Interviewer: The starting design is an antibody Fv against ribosomal protein uL11 from Leptospira interrogans.

Target: MAAKKVVKQIKLQVEAGKANPAPPVGPALGQAGLNIMEFCKQFNERSKAQIGLKLPVVITVFSDRSFTFITKSPPAALLVKKAIGLETGSATPHTHKVGKITRKQLEEIAKTKMEDLNANDIDAAVNIIAGTCRSMGVTVEA

Starting design: VH: QVQLVQSGAEVKKPGASVKVSCKAFGYIFTWFAIHWVRQAPGQGLEWVGWIETNNGETNYAQKFQGRVTMTRDTSISTAYMELSRLRSDDTAVYYCARTSLSHPGLAIWGQGTMVTVSS VL: DIQMTQSPSSVSASVGDRVTIACRASESISINLNWYQQRPGKAPQLLIYAASHLQSGVPSRFSGSGSGTDFTLTINSLQPEDFATYYCQQDSGERYTFGGGTKLEIK

Folding the sequences together gives this model.
């Protein structure tokens, strides 16, 4: 296998199945000389089973202007928003609450995120997600 | 904890249909696609298709087009695969499997359902 | 559909050995390649995704490499629990395909 040299990495968040040449994708990839439409085609094909999620993407750019990419699981805040149907967190989360999440929902999100968290047990993972809820103005129900 | 639990073994005659169920536990069912993969006795893995659990969109391997139907019931977190006009070479273990949030690799697998087609 | 060819179809090895398994795609799949382990009588388990990324919980003695059409799975310092069948699988196209499998047997 011939080794290509990595020139840089591009980190984006892109809605699953809905990559297109508009910002942030077009400017970021265009600036790097990458084939924007090829990225969008590949990303959309690989992410269509996850419609409704905004995915972190890490694009590795090589010296021959080819690229590869991987996707990562969404940040906890986006998972909380999706679970409770919230579009936006609170600008003043300690004084303006924007939603409620059950302990059961928190546990399900935490189990899902344990694949990507450095937490070794479910209680630690739940505490991490609960902290995210507080920072975005979402109250935790019993 | 997180797991997929499949319906029990089936014995069918040629020409019949079979419907295998796959119930999800411990995670939010509609956040992940469910794939179906089969394995004939002593043989390798063969991809049958997938279903996007949120909207029900499906994609099937060419050899199963017209014979397979994948559905889901989000109220009970269950996916189904129905295979019609069964032949003896459909004898296999049928697995359901779940993707990851971060990649399409099949991270969680059910225990498998043996389907035997014999006259 | 994209054809996946594994070689060898079987390999005999001893505990402590290094084993390399090859997988070739009929067309470029970039890094869209997964590796699975299947022990006798068990469901498959994901080992490697995106050609080289270890799935959570997989021992570091497993590694994957390659891009385009040629990929390898390497097991360093083989352990008794590693005797199983290994499958590659592409997720680049609309329809996924598996390699034919490589059975790893104890010598």
């Amino acid at each position: 296998m011939a080794a290509k040299k990595v020139v840089k990495q591009i980190k984006l968040q892109v809605e699953a199945g809905k990559a297109n040449p508009a910002p942030p994708v077009g400017p970021a990839l265009g600036q790097a000389g990458l084939n924007i439409m090829e990225f969008c085609k590949q990303f959309n094909e690989r992410s269509k089973a996850q419609i409704g999620l905004k995915l972190p993407v890490v694009i590795t750019v090589f010296s021959d202007r080819s690229f590869t990419f991987i996707t990562k699981s969404p940040p906890a805040a986006l998972l909380v928003k999706k679970a409770i149907g919230l579009e936006t967190g609170s600008a003043t989360p300690h004084t303006h609450k924007v939603g409620k999440i059950t302990r059961k929902q928190l546990e399900e999100i935490a189990k899902t995120k344990m694949e990507d968290l450095n937490a070794n047990d479910i209680d630690a993972a739940v505490n991490i997600i609960a902290g995210t809820c507080r920072s975005m103005g979402v109250t935790v129900e019993a | 904890q997180v797991q997929l639990v499949q319906s029990g073994a089936e014995v069918k005659k040629p020409g019949a249909s079979v419907k295998v169920s796959c119930k999800a536990f411990g995670y939010i069912f509609t956040w992940f696609a469910i794939h179906w993969v089969r394995q004939a006795p002593g043989q390798g893995l063969e991809w049958v298709g997938w279903i996007e659990t949120n909207n029900g969109e499906t994609n099937y391997a060419q050899k199963f087009q017209g014979r397979v139907t994948m559905t889901r019931d989000t109220s009970i977190s269950t996916a189904y695969m129905e295979l019609s006009r069964l032949r003896s070479d459909d004898t296999a273990v049928y697995y359901c499997a779940r993707t990851s949030l971060s990649h399409p690799g099949l991270a969680i697998w059910g225990q498998g359902t043996m389907v035997t087609v014999s006259s | 559909d994209i054809q996946m060819t594994q070689s060898p179809s079987s390999v005999s090895a001893s505990v402590g050995d290094r084993v390399t398994i090859a997988c070739r795609a009929s067309e470029s799949i970039s890094i869209n390649l997964n590796w699975y382990q299947q022990r006798p009588g068990k469901a498959p388990q994901l080992l490697i995704y995106a050609a080289s990324h270890l799935q959570s919980g997989v021992p570091s003695r497993f590694s994957g490499s390659g891009s385009g059409t040629d990929f390898t799975l390497t097991i360093n310092s083989l352990q008794p629990e590693d005797f199983a069948t290994y499958y590659c699988q592409q997720d680049s196209g609309e329809r996924y395909t598996f390699g034919g499998g490589t059975k790893l047997e104890i010598k």

How does it sit?

Designer: Numbering each chain sequentially, heavy Trp31 and Leu101 lie against a largely hydrophobic patch around target Leu79. Heavy Arg98 forms a salt bridge with target Glu115, and light Asn32 hydrogen-bonds to target Arg46. Nothing here has been made or measured; structures and outcomes alike are predictions.

Interviewer: What does heavy I28W do? This CDR-H1 isoleucine rests on target Glu108.

Designer: It is predicted to be severely damaging. No reliable pose emerges, so I can only infer that tryptophan is too bulky.

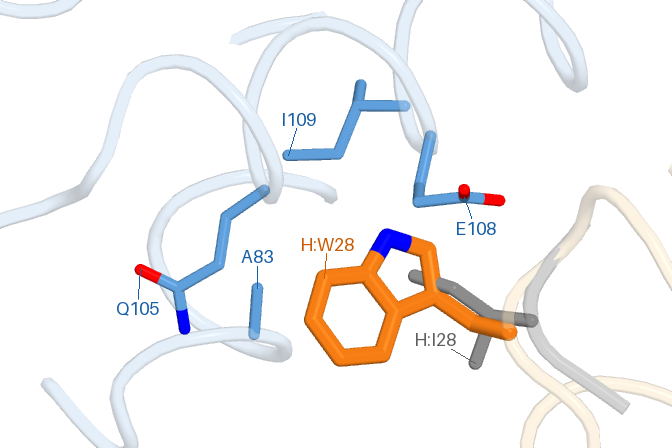
Heavy I28W near target Glu108 and Ile109, with the old side chain gray, the new one orange and target residues blue. Throughout, dashed lines are the polar contacts of just the one model drawn; only those that persist from model to model count as bonds in the text.

Interviewer: And heavy S102T, in CDR-H3? Serine makes a backbone hydrogen bond with target Thr71 and contacts target Lys72 and Ser73.

Designer: The modelled interaction gets weaker. The pose is uncertain, but threonine's extra methyl may crowd the loop.

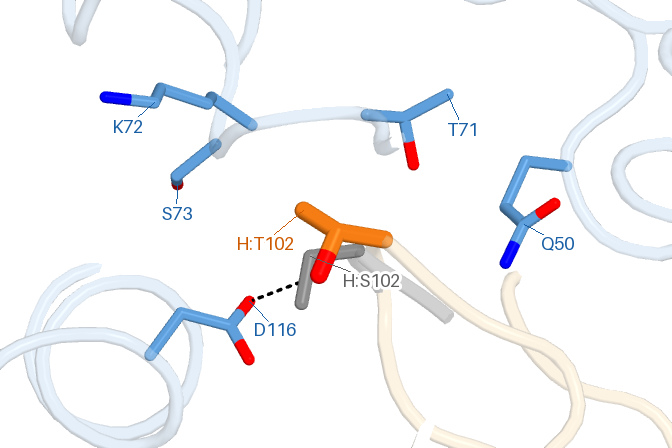
Heavy S102T near target Thr71, Lys72 and Ser73.

Interviewer: What about light S56H, where the CDR-L2 serine grazes target Glu115?

Designer: It is predicted to be tolerated, and the baseline stays. Histidine only skims that region. Heavy Glu57 gains a salt bridge while heavy Arg98 loses one, so changes elsewhere may cancel.

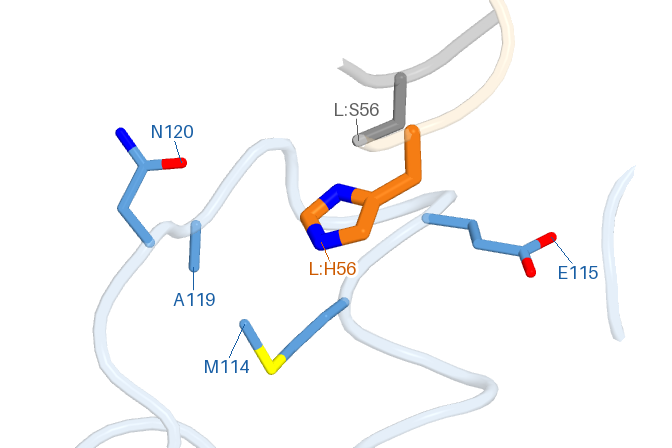
Light S56H near target Met114, Glu115, Ala119 and Asn120.

Interviewer: Heavy E52Y replaces a CDR-H2 glutamate that brushes target Lys48 and Ala49. How does it fare?

Designer: This candidate is slightly superior by the score and becomes the baseline. Tyrosine lies along the target's Ala49, Gln50 and Ile51, hydrogen-bonding to the backbone of the last. Its ring and hydroxyl probably suit a loop offering both packing surface and exposed backbone.

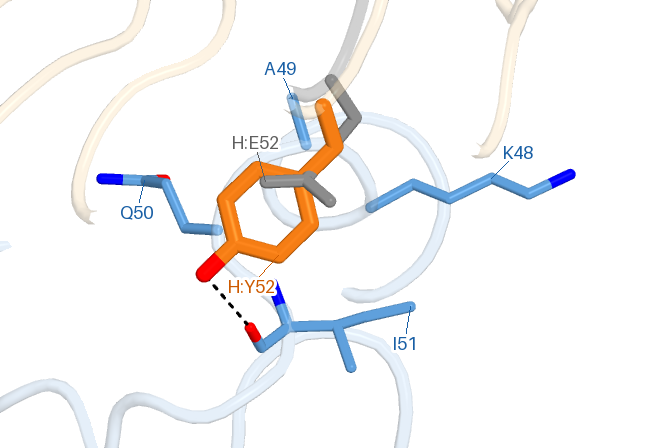
Heavy E52Y near target Ala49, Gln50 and Ile51.

Interviewer: And heavy L101F? This CDR-H3 leucine nestles against target Ser73, Pro74, Leu79 and Thr112, with a backbone hydrogen bond to target Gln50.

Designer: It is far less likely to bind, by the model, and has no dependable pose. The pocket presumably fits leucine too closely to accept a larger, rigid ring.

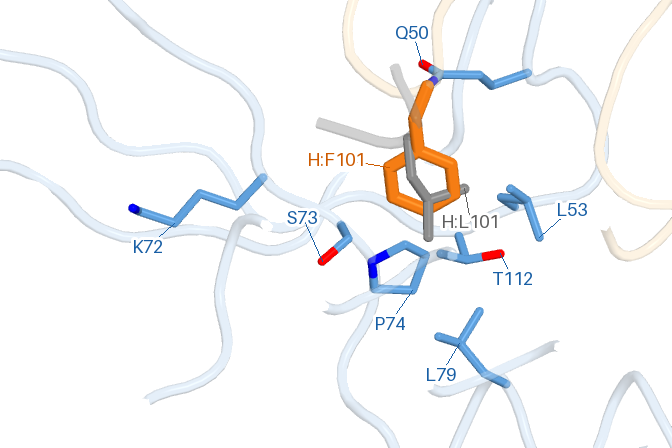
Heavy L101F near target Ser73, Pro74, Leu79 and Thr112.

Interviewer: What about heavy I28F together with heavy N54D? The isoleucine contacts target Glu108, while the CDR-H2 asparagine has no lasting partner.

Designer: The pair is predicted to be advantageous, and both enter the baseline. Phenylalanine spans target Ala83, Gln105, Glu108 and Ile109, all helical residues, while aspartate finds no steady contact. The ring plausibly fills a space too small for tryptophan, though this candidate alone cannot separate the mutations.

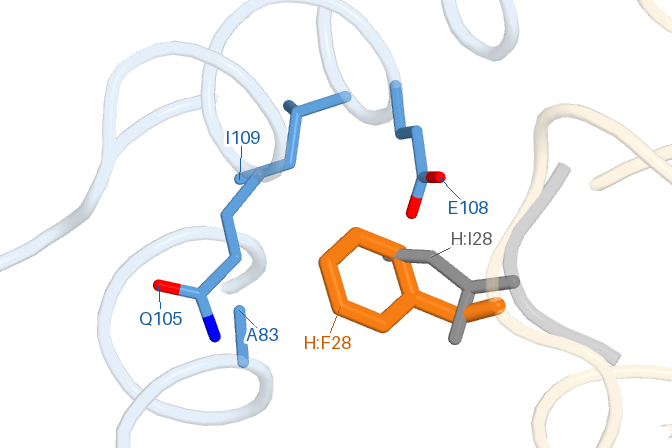
Heavy I28F near target Ala83, Gln105, Glu108 and Ile109.

Interviewer: Heavy A107L changes a CDR-H3 alanine with no consistent target contact. What happens?

Designer: The modelled interaction gets stronger, and leucine is kept. It reaches target Glu115, probably covering the nonpolar stretch of that side chain. Light Ser56 also gains a hydrogen bond to target Asn118.

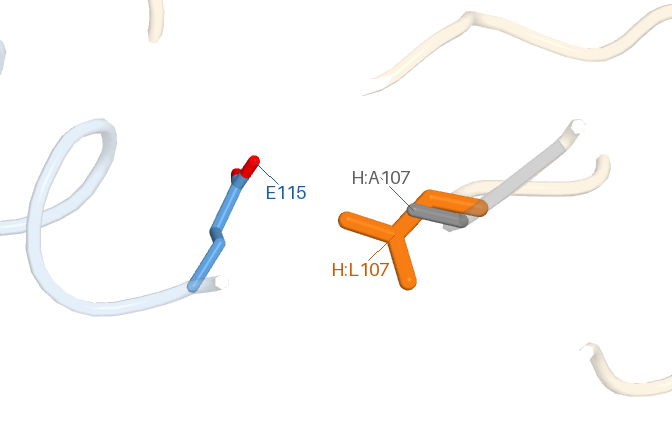
Heavy A107L near target Glu115.

Interviewer: And light N32S, in CDR-L1? Asparagine both leans on and hydrogen-bonds to target Arg46.

Designer: It is about level by the score, so asparagine stays. Serine gives up the packing but keeps the hydrogen bond, which may be the more important part.

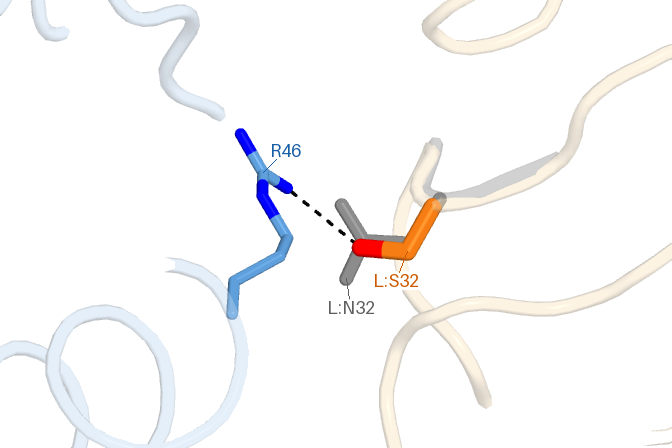
Light N32S near target Arg46.

Interviewer: How about light Q55Y with light S92R? The CDR-L2 glutamine hydrogen-bonds to the backbone of target Glu115, and the CDR-L3 serine just reaches target Glu45.

Designer: Together they are predicted to be tolerated, without improving the baseline, and neither is kept. Tyrosine preserves the bond and adds packing. Arginine forms a salt bridge with target Glu38 and a hydrogen bond with target Gln42. Contacts lost by heavy Phe32 and Leu101 may offset those gains.

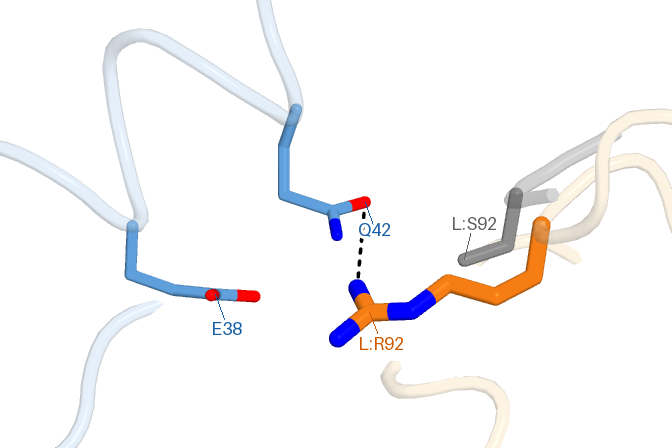
Light S92R near target Glu38 and Gln42.

Interviewer: And light H53Y, where the CDR-L2 histidine sits on target Ile70?

Designer: It is about as likely to bind, by the model, and the baseline stands. Tyrosine covers the same strand residue, suggesting either ring serves.

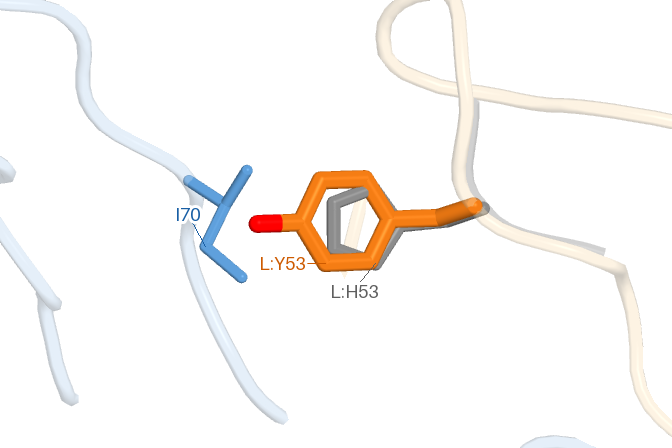
Light H53Y near target Ile70.

Interviewer: Heavy F28I removes the ring lying across target Ala83, Gln105, Glu108 and Ile109. What follows?

Designer: The modelled interaction gets slightly weaker, so phenylalanine stays. Isoleucine only grazes that patch. Because heavy Asp54 is still present, this isolates a modest benefit from the ring, probably through fuller packing.

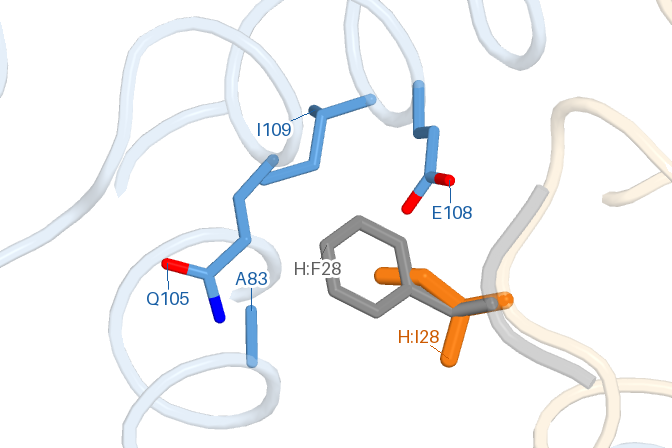
Heavy F28I near target Ala83, Gln105, Glu108 and Ile109.

Interviewer: What of light N32Q, lengthening the amide that hydrogen-bonds to target Arg46?

Designer: This candidate is slightly inferior by the score and is dropped. Glutamine still lies against the arginine but loses the bond. Its extra carbon likely misplaces the polar group, whereas the shorter asparagine and serine both make the bond.

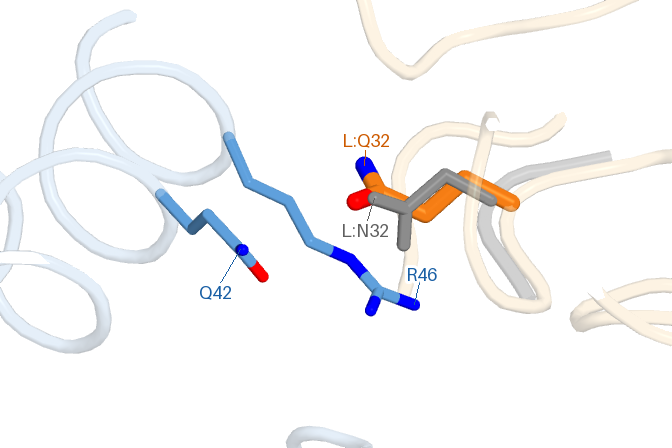
Light N32Q near target Gln42 and Arg46.

Interviewer: And light E94Q? This CDR-L3 glutamate makes only glancing contact with target Glu45.

Designer: It is predicted to be slightly advantageous and joins the baseline. Glutamine settles against target Glu45 and Lys48, although light His53 loses its contact with target Ile70. Removing the repulsion between negative charges probably allows the closer approach.

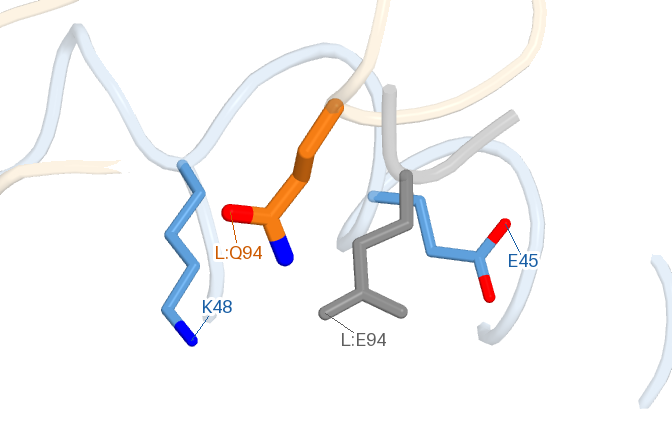
Light E94Q near target Glu45 and Lys48.

Interviewer: What about heavy F28I with heavy S102T? Phenylalanine covers its helical patch, and serine engages target Thr71, Lys72 and Ser73, now also hydrogen-bonding to target Asp116.

Designer: The modelled interaction gets much weaker, and both are discarded. Isoleucine retains only target Glu108. Threonine keeps serine's contacts and presses on target Asp116, but heavy Tyr52 loses its bond to target Ile51, and heavy Leu101 leaves target Ser73. Each mutation was unfavorable alone, so their costs may combine, though the contacts don't fully explain so large a drop.

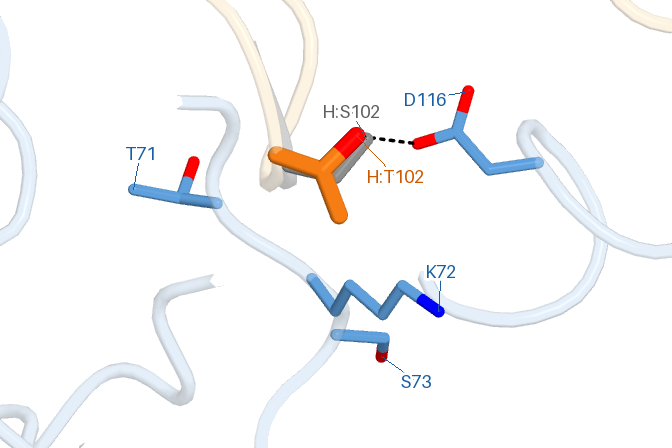
Heavy S102T near target Thr71, Lys72, Ser73 and Asp116.

Interviewer: And heavy W50L with light Q94N? The CDR-H2 tryptophan now just brushes target Ala49, while the glutamine rests on target Glu45 and Lys48.

Designer: The pair is predicted to be damaging and is not kept. Leucine has no stable contact, asparagine scarcely reaches target Glu45, and heavy Tyr52 again loses its hydrogen bond. Both replacements may be too small, but their effects cannot be separated.

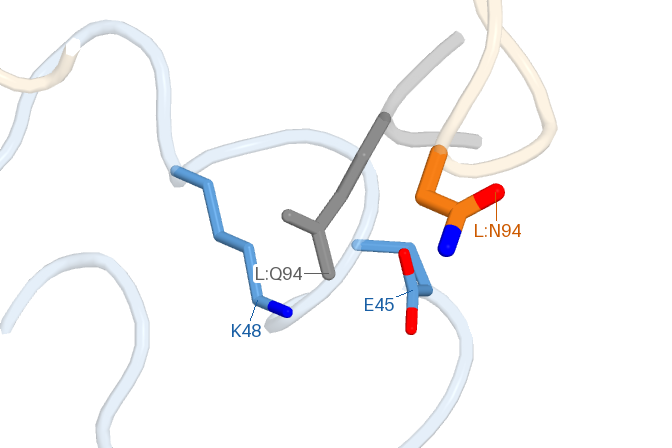
Light Q94N near target Glu45 and Lys48.

Interviewer: Which design comes out best overall?

Designer: The one carrying heavy I28F, E52Y, N54D and A107L, plus light E94Q. It is far superior to the start by the score, with moderate confidence in its predicted interface.

Final design: VH: QVQLVQSGAEVKKPGASVKVSCKAFGYFFTWFAIHWVRQAPGQGLEWVGWIYTDNGETNYAQKFQGRVTMTRDTSISTAYMELSRLRSDDTAVYYCARTSLSHPGLLIWGQGTMVTVSS VL: DIQMTQSPSSVSASVGDRVTIACRASESISINLNWYQQRPGKAPQLLIYAASHLQSGVPSRFSGSGSGTDFTLTINSLQPEDFATYYCQQDSGQRYTFGGGTKLEIK

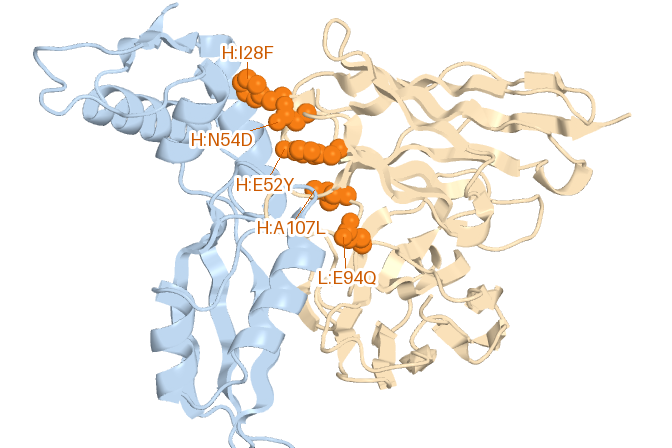
The final complex, with the target pale blue, the binder pale orange and side chains that differ from the start as orange spheres.

Interviewer: So what does this target want from a binder?

Designer: The predictions favor a closely fitted hydrophobic center, with heavy Trp31 and Leu101 around target Leu79 and heavy Phe28 on the adjoining helical patch. They favor tyrosine at heavy 52 for the loop at target Ala49, and leucine at heavy 107 against target Glu115, which also pairs with heavy Arg98.

For polar contacts, they favor a small serine at heavy 102 near target Thr71 and Asp116, a short hydrogen-bonding side chain at light 32 for target Arg46, and neutral glutamine at light 94 beside target Glu45. Heavy Asp54 has no established benefit of its own.

They disfavor tryptophan at heavy 28, phenylalanine at heavy 101 and threonine at heavy 102, as well as shrinking heavy 50 and light 94 together. Extra light-chain contacts bring no predicted gain in the candidates where central heavy-chain contacts slip.